Fitting a nanobody to a Streptomyces GntR-type protein

An isoleucine in a loop of the target, a Streptomyces HTH gntR-type domain-containing protein, offers its greasy side chain to two of a nanobody's binding loops at once. We follow substitutions around that site, comparing each variant with the running best. All structures and binding outcomes here are computed, and none has been checked by experiment.

The target is: MIEIDRDSITPMYVQLASALRERIRRGEIPVGRRIPSHYELEQETGGAVSRRTIKSAIEVLATEGIVQGVQGKGVFVIALPEHPPADPSEGDESAD

The starting nanobody is: EVQLVESGGGLVQAGGSLRLSCVASGITISNDIMAWYRQPPGNERDWVATITTEFKNYADSVKGRFTVSRDNAKNTLYLQMNSLEPEDTATYYCWDLVNDIWGQGTLVTVSS

In silico complex, binder last:
């Protein structure tokens, strides 16, 4: 389930891209696996986003090198996202 | 008879280097999305690196130490592994994502 806040100043495609990026970072969609289809993403947002918004979100991730379309097969995860700005502390959080 | 065959594994001391090769036959891997994975003993298979026509991406645990590359003329994918650590001990596999073909793996053992 992906929650989209229509009242946020953050554009909906940015919110959707962030949600997908986090799924990938957490390993919910491993490298080498397909992301949900446009139809499936429409369903997961409860119809809150248009197909154009979904395309824009996927393009953000593709520009970041996280996903890539494979003709006839869908859009695949090809890398894990770079760290969020503060992830060096996962094992060292106690130090600082 | 389509195959990916890894080689170049072996025993190496910590701090050392190895270069793995993955030779493709029966398919051309030029411009394919190719990846390296590794399976540490008794553990699940982990992603290591991906190469596309536009990007090279690395797992955080290997960034700065490993480099993926390919030689299209030789139909070969490489993984240069530097500053090896005991935690890098694993069987390394190459994968052609486009054709969904895996190699048989090559064992890398890093001793302290």
């Amino acid at each position: 389930m992906i929650e989209i806040d229509r009242d946020s100043i953050t554009p909906m495609y940015v919110q959707l891209a962030s949600a997908l990026r986090e799924r990938i970072r957490r390993g919910e969609i491993p490298v080498g696996r397909r992301i949900p289809s446009h139809y499936e993403l429409e369903q997961e947002t409860g119809g809150a986003v248009s197909r154009r918004t979904i395309k824009s979100a996927i393009e953000v991730l593709a520009t970041e090198g996280i996903v890539q379309g494979v003709q006839g097969k869908g859009v695949f995860v090809i890398a894990l996202p770079e760290h969020p700005p503060a992830d060096p502390s996962e094992g060292d959080e106690s130090a600082d | 008879e389509v195959q990916l065959v890894e080689s170049g594994g072996g025993l190496v001391q910590a701090g050392g280097s190895l270069r793995l090769s993955c030779v493709a036959s029966g398919i051309t891997i030029s411009n394919d999305i190719m990846a390296w994975y590794r399976q540490p003993p008794g553990n699940e298979r982990d992603w290591v690196a991906t190469i596309t026509t536009e990007f090279k991406n690395y797992a955080d645990s290997v960034k700065g130490r490993f480099t993926v590359s390919r030689d299209n003329a030789k139909n070969t994918l490489y993984l240069q592994m530097n500053s090896l650590e005991p935690e890098d001990t694993a069987t390394y596999y190459c994968w052609d994502l486009v054709n969904d073909i895996w190699g048989q793996g090559t064992l890398v053992t890093v001793s302290s």

Numbering runs sequentially along each chain, not by an antibody scheme. The isoleucine is target Ile78, initially touched by nanobody Ile33 in CDR1 and Thr50 in CDR2. Nanobody framework residue Tyr37 hydrogen-bonds to the backbone of target Val31, while its framework partner Trp47 rests against target Val31, Ala79 and Leu80. Below, residues belong to the nanobody unless marked as the target's.

Which way does L97P, in CDR3, move binding? Predicted binding improves, and the proline stays. Leu97 leaned on target Phe76; Pro97 instead meets target Gly32. Ile33 takes over Phe76, Thr52 reaches target Ile78 and Trp95 reaches target Arg33, although Val98 loses a backbone hydrogen bond to target Lys73. A compact residue probably lets its neighbors settle closer.

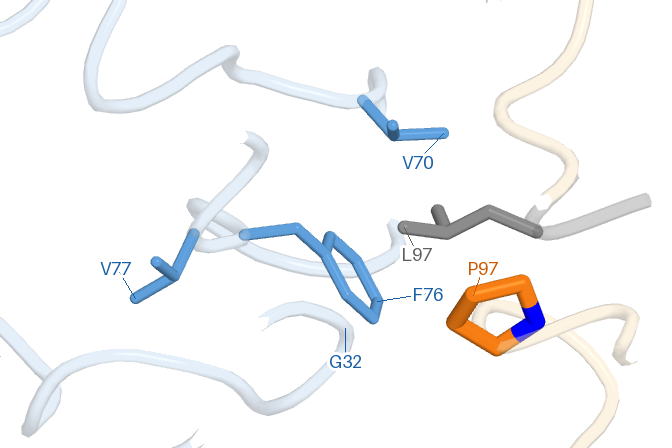
L97P beside target Gly32, Val70 and Phe76, with the old side chain gray, the new one orange and target residues blue. Throughout, dashed lines are the polar contacts of just the one model drawn; the discussion ignores those that don't recur across predictions.

How does V98N, next along CDR3, bind compared with the running best? Far more weakly, by prediction. Val98 nestles against target Val70, Lys73 and Phe76, whereas the asparagine variant finds no reliable placement. A polar amide may be ill suited to this largely nonpolar patch.

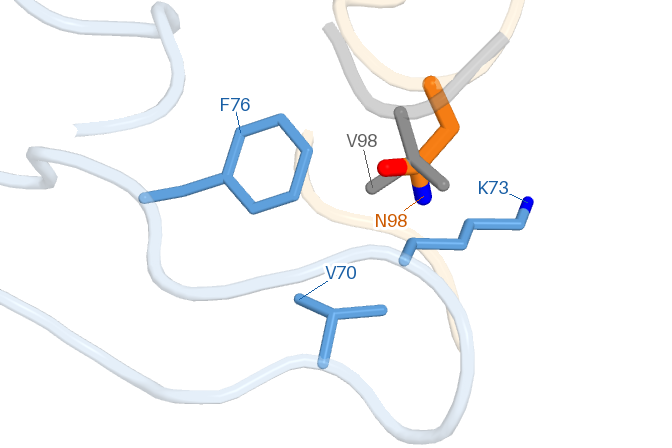
V98N near target Val70, Lys73 and Phe76.

Does V98L gain or lose affinity? It loses predicted affinity. Of valine's three partners, leucine keeps only target Phe76. The nanobody shifts, Phe55 leaves target Gly65, and Asp60 comes near the like charge of target Glu82. Shape apparently matters here as well as greasiness, so valine remains.

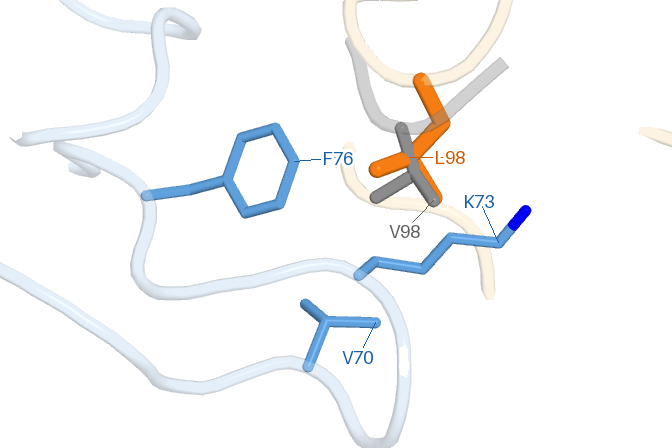
V98L near target Val70, Lys73 and Phe76.

Is binding enhanced by N57V, in CDR2? No, it is expected to be greatly diminished. Both asparagine and valine touch target Ala79, so the contacts leave this drop unexplained.

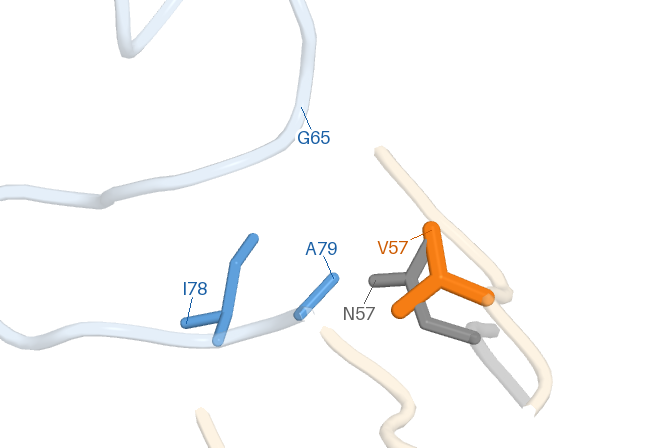
N57V beside target Gly65, Ile78 and Ala79.

Is N57I an upgrade or a downgrade? A steep predicted downgrade. Where Asn57 sat against target Ala79, isoleucine leaves the complex without a convincing arrangement. Valine and isoleucine are both nonpolar and branch next to the backbone, and either trait could be the trouble.

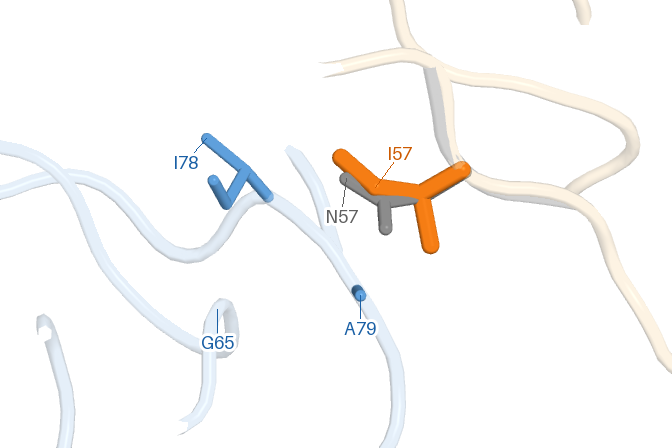
Overlay of N57I near target Gly65, Ile78 and Ala79.

Do S30K in CDR1 and T53K in CDR2 together impair binding? No, modelled binding improves, and both are carried forward. Neither position holds a lasting target contact before or after, though the nanobody repositions. Added positive charge might suit the target's acidic tail, but no contact shows this, and neither lysine can be credited alone.

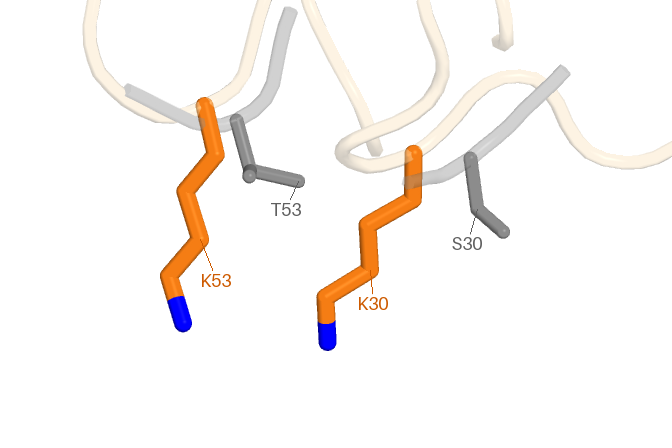
S30K and T53K, with no target residue close enough to draw.

What does P97T do to binding? Computed binding improves, making this the running best. Threonine, also compact, keeps proline's contact with target Gly32. Ile33 moves from target Gln68 to target Val70, and Glu54 gains a hydrogen bond to that glutamine. These changes seem to outweigh Phe55 leaving target Gly65 and Val98 leaving target Val70.

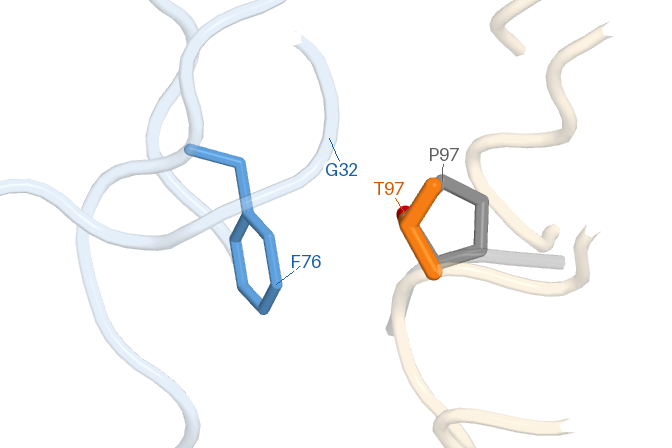
P97T beside target Gly32 and Phe76.

How tightly does a variant with T52Y in CDR2 and W95Q in CDR3 bind? It is predicted to bind much more weakly than the running best. Thr52 lay against target Gln68 and Ile78, and Trp95 covered target Gly32 and Arg33; now no dependable complex emerges. Tyrosine may crowd its spot, or glutamine may miss the broad ring's coverage.

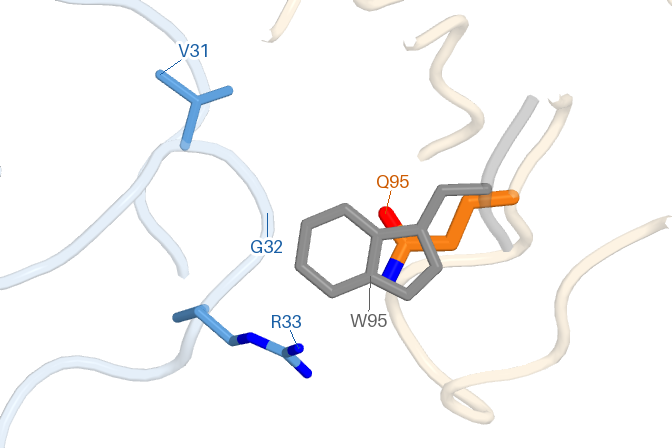
W95Q near target Val31, Gly32 and Arg33.

Does V98N gain or lose affinity in this newer background? It loses heavily in the prediction. Valine's packing against target Lys73 gives way to a backbone hydrogen bond with that residue as the nanobody shifts. Such a bond needs no particular side chain, and it apparently cannot replace the nonpolar contact.

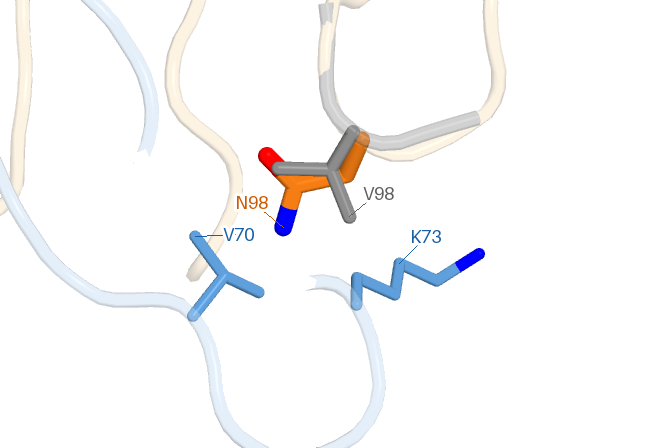
Overlay of V98N near target Val70 and Lys73.

Do T50N and N57G, both in CDR2, enhance binding? No, predicted binding falls sharply. Thr50 both touched target Ile78 and hydrogen-bonded to its backbone, while Asn57 touched target Ala79. The variant has no trustworthy placement. Asparagine lacks threonine's methyl group and glycine has no side chain, so either could be responsible.

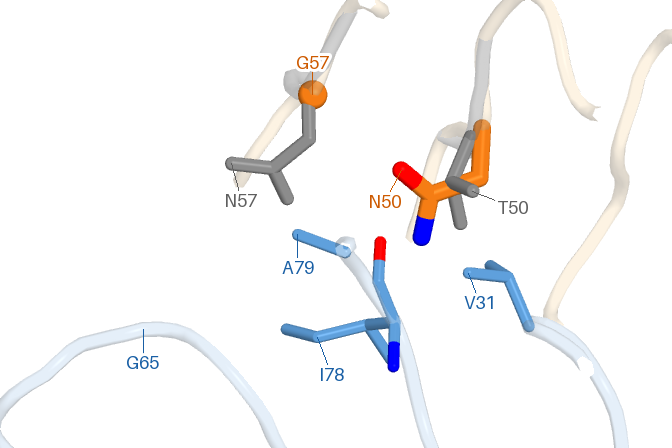
Overlay of T50N and N57G near target Val31, Gly65, Ile78 and Ala79.

Is pairing T50H with W95F an upgrade or a downgrade? A large computed downgrade. Thr50's hold on target Ile78 and Trp95's on target Gly32 and Arg33 give way to an uncertain complex. Histidine may be too bulky or phenylalanine too small; this round cannot separate them.

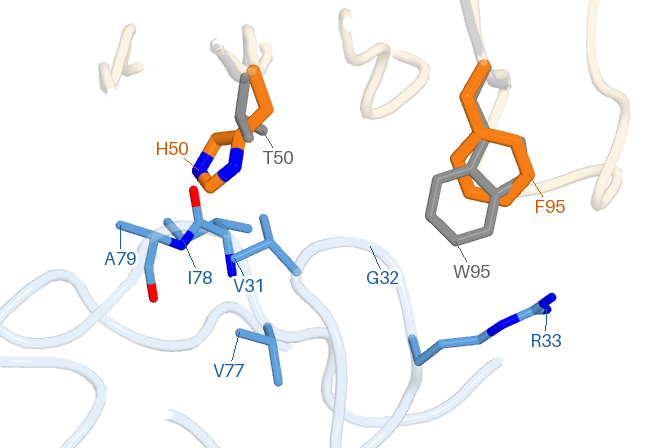
Overlay of T50H and W95F near target Gly32, Arg33 and Ile78.

Do I33R in CDR1 and D100T in CDR3 impair binding? Yes, severely, according to the prediction. Ile33 sat among target Val70, Phe76 and Ile78, and Asp100 formed a salt bridge with target Arg33. No credible arrangement remains. One substitution brings charge into a greasy patch and the other removes a charge partner, so both are suspect.

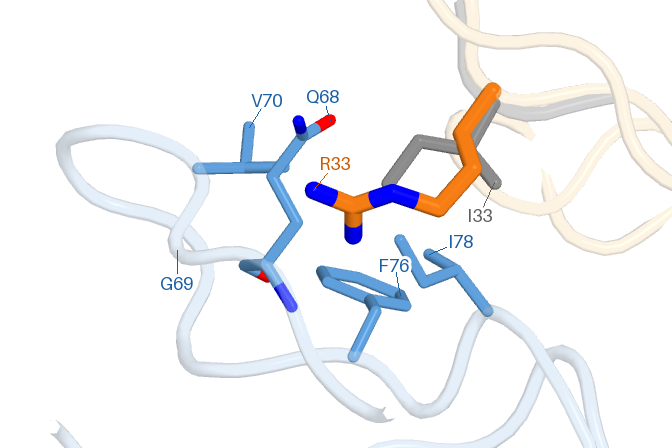
Overlay of I33R near target Val70, Phe76 and Ile78.

Where does T97L, restoring the original residue, take binding? Predicted binding deteriorates badly. Leucine abandons target Gly32 for target Phe76, and the nanobody shifts. Ile33 trades target Val70 and Phe76 for target Gln68, and Thr52 loses target Ile78. New contacts with the target's tail, a Lys30 salt bridge to its Asp96 and Ile51 against its Asp92, do not compensate. As in the first round, leucine seems to compete with Ile33.

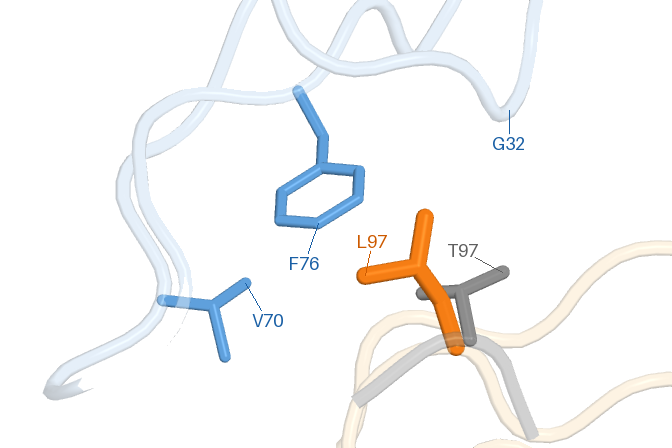
Overlay of T97L near target Gly32, Val70 and Phe76.

How does E54L, in CDR2, compare with the running best? It is modelled to bind more weakly. Leucine cannot make glutamate's hydrogen bond to target Gln68 and finds no stable contact. Thr52 picks up a bond to that glutamine, apparently without making up the loss.

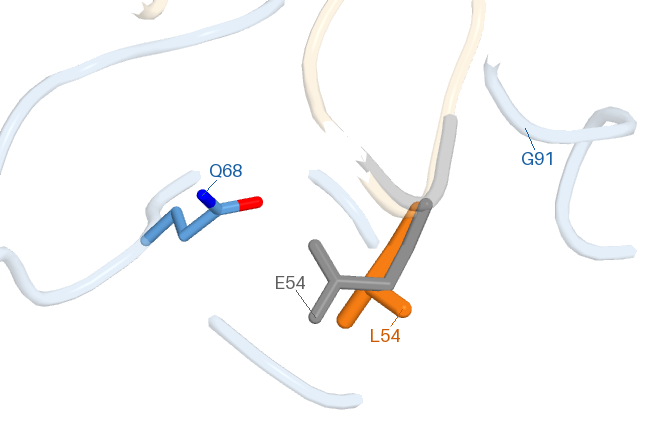
Overlay of E54L near target Gln68 and Gly91.

Does N57K gain or lose affinity? It gains predicted affinity and is kept. Asparagine touched only target Ala79, but lysine also reaches target Gly65 and Ile78, while Thr52 adds a hydrogen bond to target Gln68. Unlike valine or isoleucine, lysine has a long, unbranched chain that can plausibly lie along the surface while its charged tip stays in water.

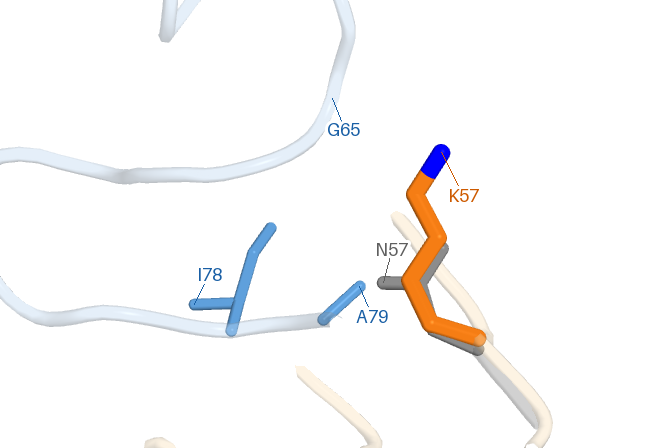
N57K beside target Gly65, Ile78 and Ala79.

Is binding enhanced by I33Y? No, it is predicted to be much diminished. Tyrosine retains target Val70, Phe76 and Ile78, touches target Gln68, and hydrogen-bonds to both that glutamine and the backbone of target Gly69. Phe55 gains packing on target Gln68 as Thr52 loses it, and Val98 reaches target Phe76. These richer contacts do not explain the loss, though the large ring may strain the fit.

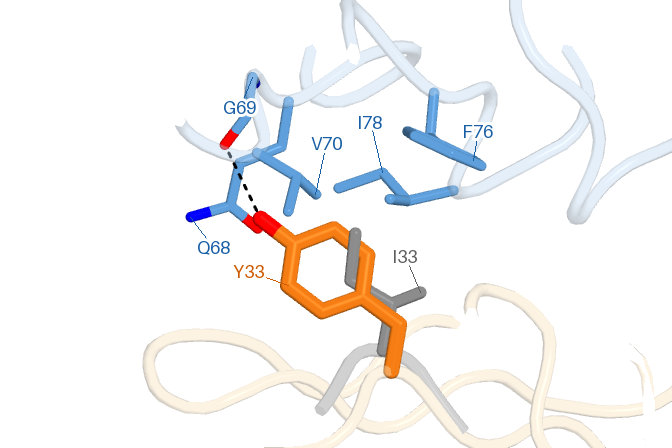
I33Y beside target Gln68, Gly69, Val70, Phe76 and Ile78.

The best design overall carries S30K, T53K, N57K and L97T. It is predicted to bind far better than the start, through a confidently modelled interface.

Its sequence is: EVQLVESGGGLVQAGGSLRLSCVASGITIKNDIMAWYRQPPGNERDWVATITKEFKKYADSVKGRFTVSRDNAKNTLYLQMNSLEPEDTATYYCWDTVNDIWGQGTLVTVSS

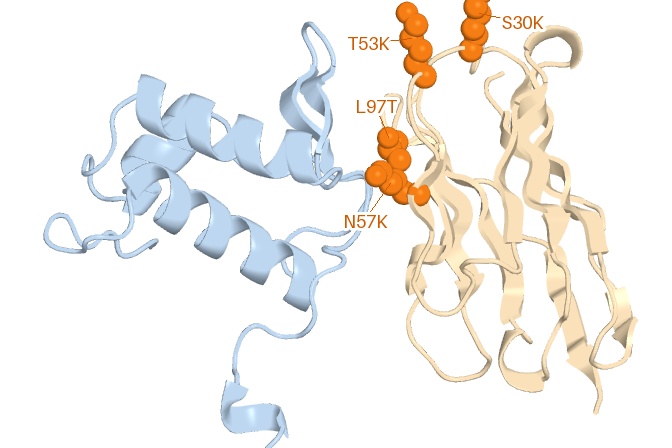
The final complex, with the target pale blue, the nanobody pale orange and side chains that differ from the start as orange spheres.

What does this target want? The predictions favor a medium-sized aliphatic residue, Ile33, against target Val70, Phe76 and Ile78, with compact Thr97 at target Gly32 and Val98 at target Lys73. They favor long, flexible Lys57 across target Gly65, Ile78 and Ala79, and hydrogen-bonding side chains at 52 and 54 for target Gln68. Lysines at 30 and 53 are favored as a pair.

Thr50, Thr52, Trp95 and Asp100 look worth keeping, although each was replaced only alongside another residue. Tyr37, Trp47 and Lys63, which forms a salt bridge with target Glu82, complete the interface but were never varied. The predictions discourage tyrosine at 33, leucine at 54, 97 or 98, asparagine at 98, and valine or isoleucine at 57.